Target, a HEAT repeat domain-containing protein from Mucilaginibacter (possibly a single domain of it): MTQLQLIQHISGFENTRFGKLRSKLKEKNFSLHELVDLTFYSDKDVANKASKILEVILFRFPESYIEDIAYLVEHVTEVKCVSCRKHYAKVLKHLTSPEVSKEIRNAVKEIDFEPIIELCFSWLRDPAMIVNVRSSAAETLFNMRHRYPWIAEALSRDMEAMMPAASPMLKAKGGYILSFLHCED

Starting design, a 71-residue minibinder: KKKKKKDEDEDEDEDKKKKKEIKELYKKLEELLEKASKEIKKTGSKKAARKFIKELYKLDKAIYEAEIKID

Predicted structure:
């Protein structure tokens, strides 16, 4: 499938049911890999739509795209589009959650997430970053704390430092994370 | 007749209703996080937190579903 054909295909995607979405992707030899590439497209509207579709796919049926998760993780560190960050941040939080299926947990275990940990700390530490991205970054870090033991101390310090100026929602999430981290120490 | 203006008012009211529902879900998330924090501090036990993990996951998904309807 050419990149232009893909762009035209996703333009009508918002009105497509999820079942039809999965079928259309397979019939057109359309992969999540190609969708990830579109999130870096020069046209911001295309990139944003691609990143939103990517989020919907990975929230609803990630097991169908296990082979593409590694590719996504490899390229998320390059995301610059603000609205794309929002969608990728939610994807990272979801994929690292302890409540995802065993298939997803096993796939994530096989991928090096260290670059994602660095990215999430950079997002969390940026006071100009939108709250939803900072919040999702904190949750992703919290979810990965047992795999990367240095996260717990660094996350605890960063959350404590940001709490005085944090929004009510970020304060609630930070308080929860801190309570959990302190209990585990 | 005032059909055109009435239809515009209905669309605006529907958008306000959807945004209000999302705000209520975020308030519930905030309250659940605070409740979990209190329980963990009170008991000193991560076992107390485990019951909130599933509830938080369900609430995150509900917020997700509500937000994609606006876009």
């Amino acid at each position: 499938m050419t990149q232009l054909q893909l762009i035209q295909h996703i333009s009508g995607f918002e009105n497509t049911r999820f079942g039809k979405l999965r079928s259309k992707l397979k019939e057109k030899n359309f992969s999540l890999h190609e969708l990830v590439d579109l999130t870096f497209y020069s046209d911001k509207d295309v990139a944003n739509k691609a990143s939103k579709i990517l989020e919907v796919i990975l929230f609803r049926f990630p097991e169908s795209y296990i082979e593409d998760i590694a590719y996504l993780v490899e390229h998320v560190t390059e995301v610059k589009c603000v609205s794309c960050r929002k969608h990728y941040a939610k994807v990272l939080k979801h994929l690292t959650s302890p409540e995802v299926s065993k298939e997803i947990r096993n796939a994530v275990k096989e991928i090096d997430f260290e670059p994602i940990i660095e990215l999430c700390f950079s997002w969390l530490r940026d006071p100009a970053m939108i709250v939803n991205v900072r919040s999702s970054a904190a949750e992703t870090l919290f979810n990965m704390r047992h795999r990367y033991p240095w996260i717990a101390e660094a996350l605890s310090r960063d959350m404590e430092a940001m709490m005085p100026a944090a929004s009510p929602m970020l304060k609630a999430k930070g308080g929860y994370i801190l309570s959990f981290l302190h209990c585990e120490d | 007749k005032k059909k055109k203006k009435k239809d515009e008012d209905e669309d605006e009211d529907e958008d306000k209703k959807k945004k209000k529902e999302i705000k209520e879900l975020y308030k519930k998330l905030e309250e659940l996080l605070e409740k979990a924090s209190k329980e963990i501090k009170k008991t000193g036990s991560k076992k107390a937190a485990r019951k909130f993990i599933k509830e938080l996951y369900k609430l995150d998904k509900a917020i997700y579903e509500a937000e994609i309807k606006i876009d």

The site is mostly helical. Binder helix 1 lies along the target stretch from P168 to C183, with L33, A36 and I40 gathered on target Y176. Helix 2 runs from target F180 past the loop at S97–E99 to target V56 and F59, with salt bridges near the binder's C-terminus.

All structures and binding outcomes here come from computational prediction, not measurement. Each variant is built on and compared with the incumbent, the best design so far. Residues belong to the binder unless assigned to the target.

## Variant 1

It seems that E30→M, K41→E, D60→A and E67→K together are highly unfavorable to predicted binding. The variant has no reliable pose, so its contacts are unknown. E67→K puts a positive charge where a salt bridge to target K90 stood, which may outweigh any relief from removing D60 near target E139, but no substitution is tested alone.

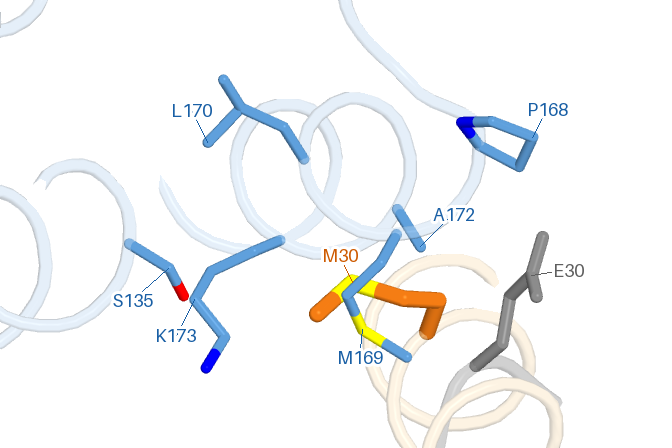
E30→M near target P168, M169 and A172, with the variant overlaid on the earlier design's pose (old side chain gray, new orange, target blue). Throughout, dashed lines are the polar contacts of just the one model drawn; some don't hold up in repeat predictions, and the text doesn't count them.

## Variant 2

With K41→N, predicted binding improves over the incumbent. The lysine on helix 1 only grazes target S179, whereas asparagine hydrogen-bonds to it. A short amide probably suits this small hydroxyl better than a long, flexible cation. N41 is carried forward.

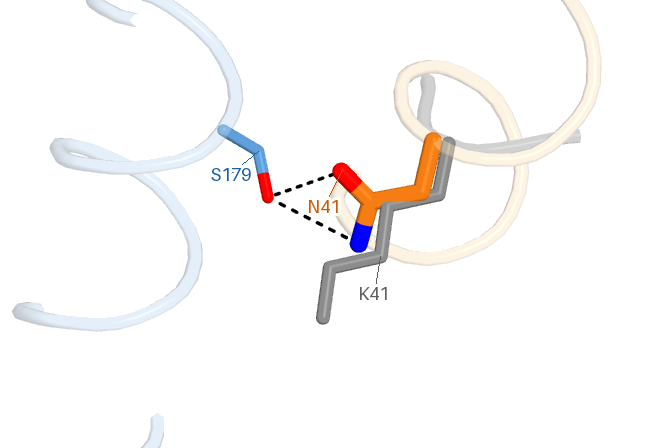
K41→N beside target S179.

## Variant 3

When it comes to Y26→F, modelled binding gets worse. In the incumbent, this helix 1 tyrosine makes little contact with target M169, while phenylalanine packs against it. The added contact does not explain the decline, and Y26 stays.

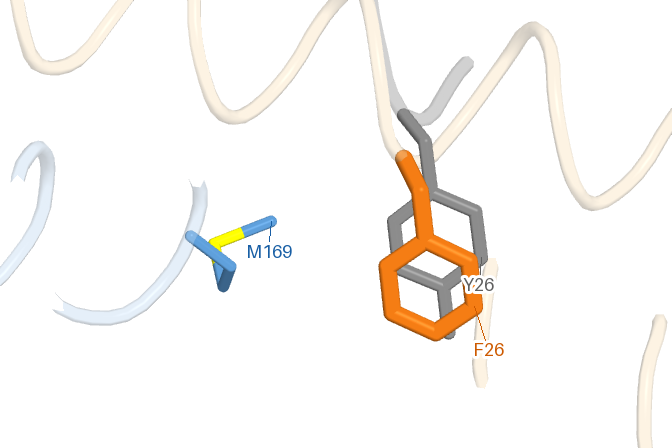
Y26→F beside target M169.

## Variant 4

Combining L29→F, E30→M, S37→Y and D71→S appears very unfavorable to predicted binding. F29 and M30 spread further over the target around M169. Y37 rests on target G175 and S179 but loses serine's hydrogen bond to the backbone of target Y176. S71 trades a salt bridge with target K52 for a hydrogen bond, and K18 approaches the like-charged target R17. The added bulk may keep helix 1 from seating well. None of this is kept.

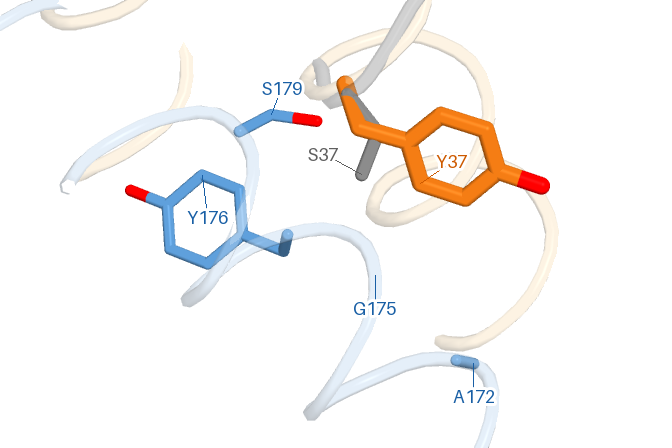
S37→Y among target A172, G175, Y176 and S179.

## Variant 5

With Y26→N, R50→Y, Y57→H and Y64→W, computed binding is stronger than the incumbent's. On helix 2, R50 has no lasting contact, whereas Y50 packs on target F180 and hydrogen-bonds to target E184. W64 keeps tyrosine's hydrogen bond to target E55 and lies across target V56, F59 and R60. H57 retains target E99 but loses H94, and N26 rests on target M169.

The new aromatics plausibly help by pairing a broad ring with a hydrogen-bond donor, though the credit belongs to the set. All four are carried forward.

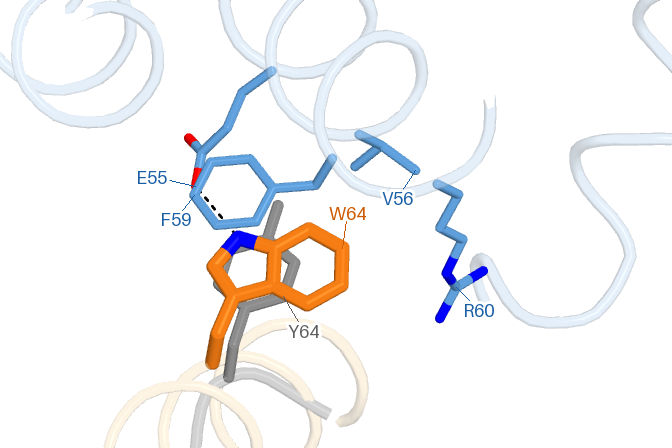
Y64→W against target E55, V56, F59 and R60.

## Variant 6

As for K18→H, A36→I, N41→S and D71→S, predicted binding stays about where it was. Position 18 has no persistent contact either way, and I36 packs on target Y176 as alanine does. S41 loses the hydrogen bond to target S179, and S71 leaves target K52 for R17, which also gains a salt bridge from D15. Gains and losses may cancel, and the incumbent stands.

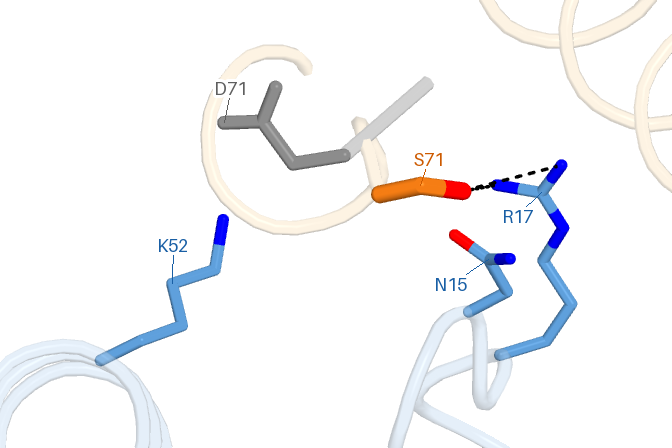
D71→S near target N15, R17 and K52.

## Variant 7

Together, L33→M, S37→E, Y50→F and I53→L look unfavorable to modelled binding. M33 adds target M169 to leucine's contacts, and L53 moves from target E99 toward F142 and Y176. However, E37 loses the hydrogen bond to the target Y176 backbone, and F50 lacks the hydroxyl that bonds to target E184. The extra packing may not repay those losses, and the set is dropped.

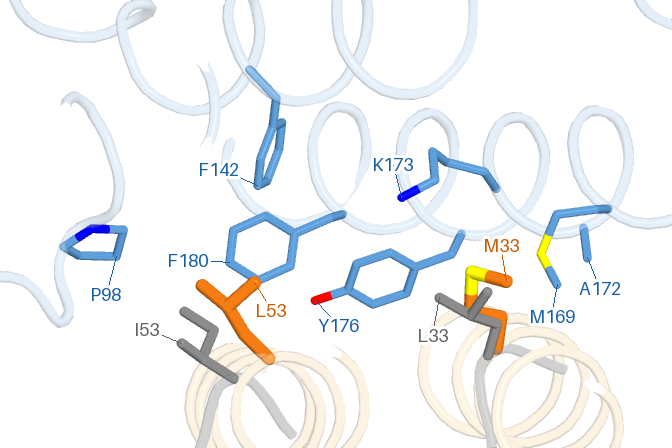
L33→M and I53→L with target P98, F142, M169, A172, K173, Y176 and F180.

## Variant 8

With L29→I, predicted binding falls below the incumbent's. Both residues pack on target M169, but helix 2 loses the contacts of Y50 with target E184, I53 with target F180 and L56 with target Y176. Branching close to the backbone may disturb how the helices sit. L29 stays.

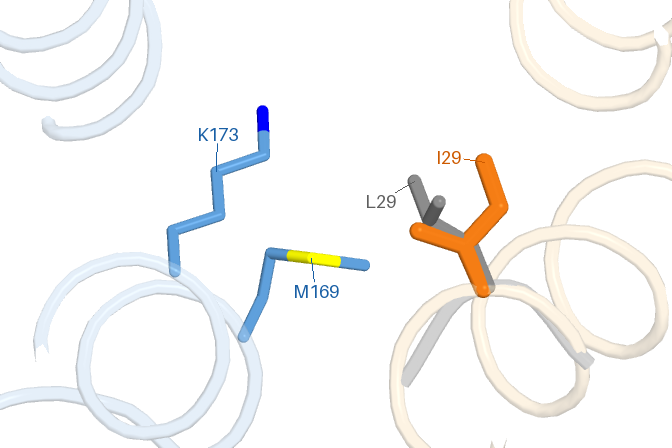
L29→I beside target M169 and K173.

## Variant 9

Turning to I53→M, binding is expected to get better. Methionine keeps the helix 2 contact with target F180 and packs on target P98 in place of E99. Nearby, K54 gains a salt bridge with target E99, and Y50 a hydrogen bond to target R145. An unbranched, flexible chain seems to fit well between the target's proline and phenylalanine. M53 is carried forward.

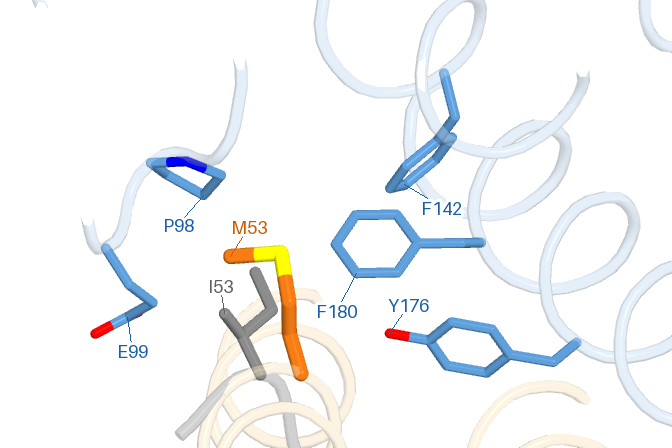
I53→M among target P98, E99, F142, Y176 and F180.

## Variant 10

The combination of L29→W, E30→V, I40→F and S45→L seems strongly unfavorable to predicted binding, and it is dropped. No dependable pose emerges. In the incumbent, L29 sits against target M169 and I40 against target Y176, S179 and C183, so large rings could crowd both spots, but the cause is unresolved.

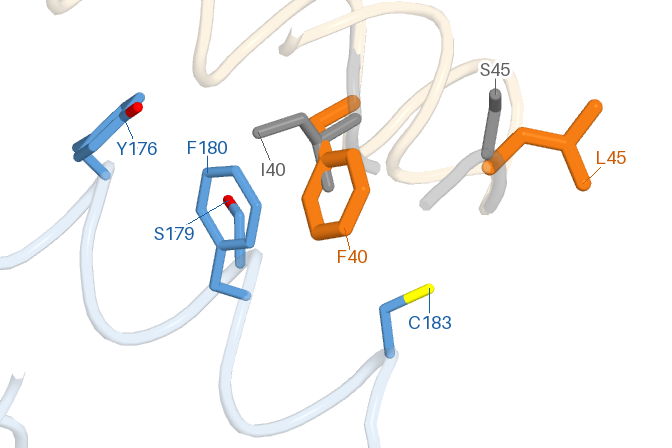
I40→F and S45→L near target Y176, S179, F180 and C183.

## Variant 11

With S37→Q, computed binding deteriorates versus the incumbent. Glutamine packs on target G175 and Y176, and the hydrogen bond moves from the backbone of the latter to that of the former. Y50 loses target R145 and M53 loses target P98. Helix 1 probably passes too close here to take a long side chain without shifting. S37 stays.

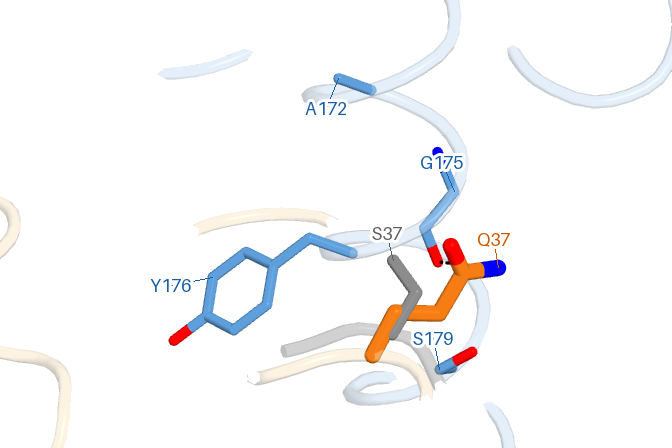
S37→Q among target A172, G175, Y176 and S179.

## Variant 12

When it comes to E30→M, S37→D, G44→A and E67→A, predicted binding gets weaker. M30 adds contact with target A172, and loop position 44 still only brushes target C183. D37 bonds to target S179 instead of the Y176 backbone, and A67 gives up the salt bridge with target K90. The changes at 37 and 67 are both plausible costs. The incumbent remains.

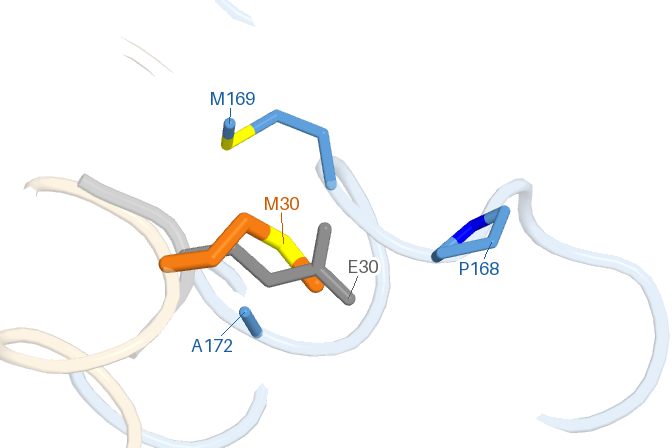
E30→M beside target P168, M169 and A172.

## Variant 13

It seems that D71→Q is inconsequential for modelled binding. In the incumbent, the terminal aspartate only skims target N15 and K52, and glutamine likewise skims K52. Contacts along helix 2 rearrange with no net benefit. The terminal side chain's charge appears dispensable, though D71 is retained.

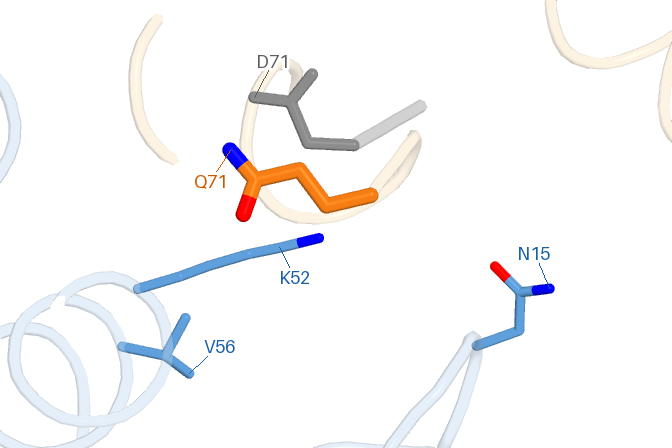
D71→Q near target N15, K52 and V56.

## Variant 14

With K61→M, predicted binding holds steady. The lysine on helix 2 has no stable partner, while methionine packs on target F59 and H94. D60 meanwhile loses a salt bridge with target K93, which may offset the gain. K61 stays.

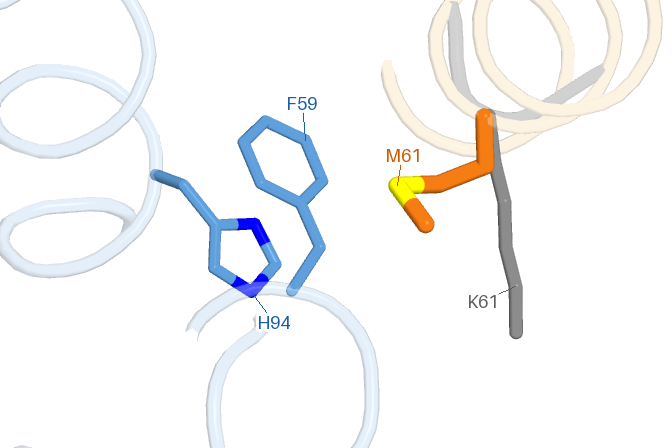
K61→M beside target F59 and H94.

## Variant 15

As for S37→G, expected binding is essentially unchanged. The hydrogen bond to the target Y176 backbone goes, but glycine's own backbone bonds to target S179. Since every larger residue tried here appears in a weaker variant, small size seems to matter more than the hydroxyl. S37 is retained.

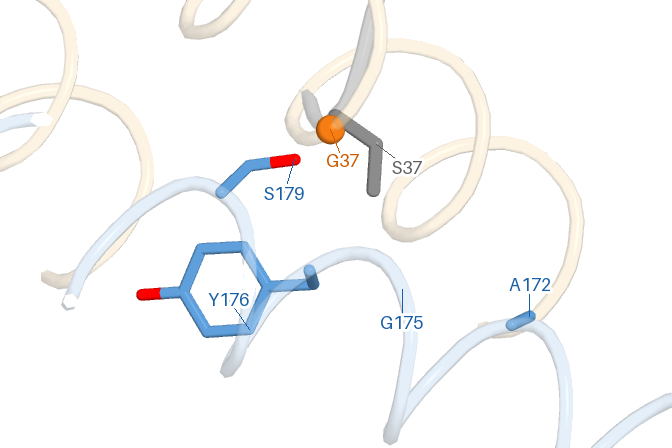
S37→G among target A172, G175, Y176 and S179.

## Variant 16

Together, L33→A, I40→V, Y50→L and F52→M appear highly unfavorable to predicted binding. A33 no longer reaches target K173, V40 slips from target Y176 to F180, and M52 loses a faint contact with target Y176. L50 gives up tyrosine's contacts with target R145, F180 and E184. Trimming several central side chains at once probably hollows out the interface, and the set is dropped.

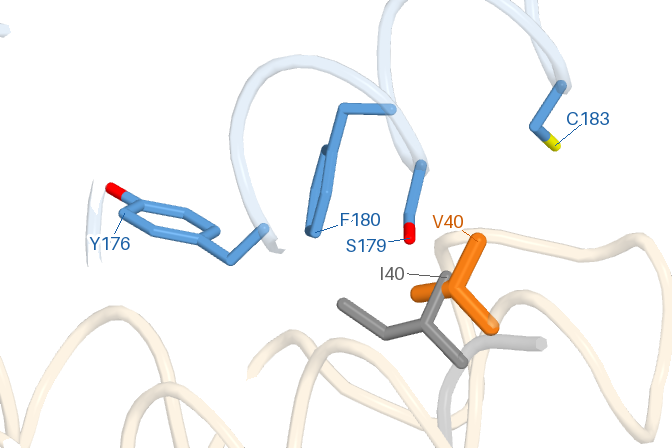
I40→V among target Y176, S179, F180 and C183.

## The resulting design

Variant 9 is the best overall, carrying Y26→N, K41→N, R50→Y, I53→M, Y57→H and Y64→W. It is predicted to bind far better than the start, with a confidently modelled interface.

Final sequence: KKKKKKDEDEDEDEDKKKKKEIKELNKKLEELLEKASKEINKTGSKKAAYKFMKELHKLDKAIWEAEIKID

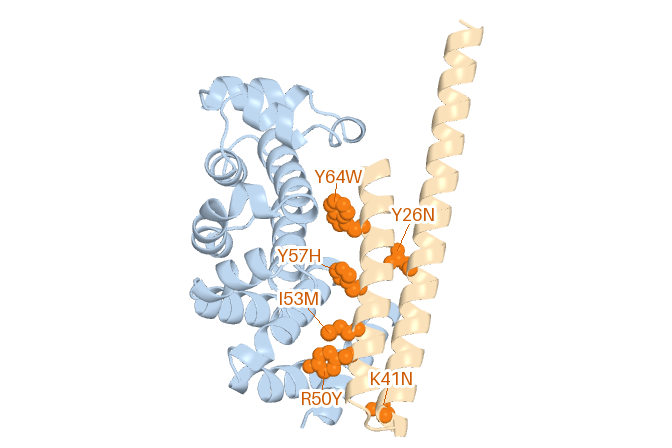
The whole final complex, with the target pale blue, the binder pale orange and side chains that differ from the start as orange spheres.

## What the target wants

The predictions favor a nonpolar core over target M169, Y176 and F180, formed by L29, L33, A36, I40, A49, M53 and L56. Single substitutions support leucine over isoleucine at 29, methionine over isoleucine at 53, a small residue at 37, and a short amide at 41 facing target S179.

Evidence from combined substitutions favors hydrogen-bonding aromatics on helix 2: Y50 at target R145, F180 and E184, and W64 at target E55, V56, F59 and R60. The favored design also pairs K54, D60, E65 and E67 with target E99, K93, R60 and K90 respectively, though no bridge is tested alone. Positions 61 and 71 look tolerant.

The predictions disfavor phenylalanine at 26, long side chains at 37, and combinations that enlarge 29, shrink the core or remove the acid at 67. Extra contact alone does not reliably improve predicted binding.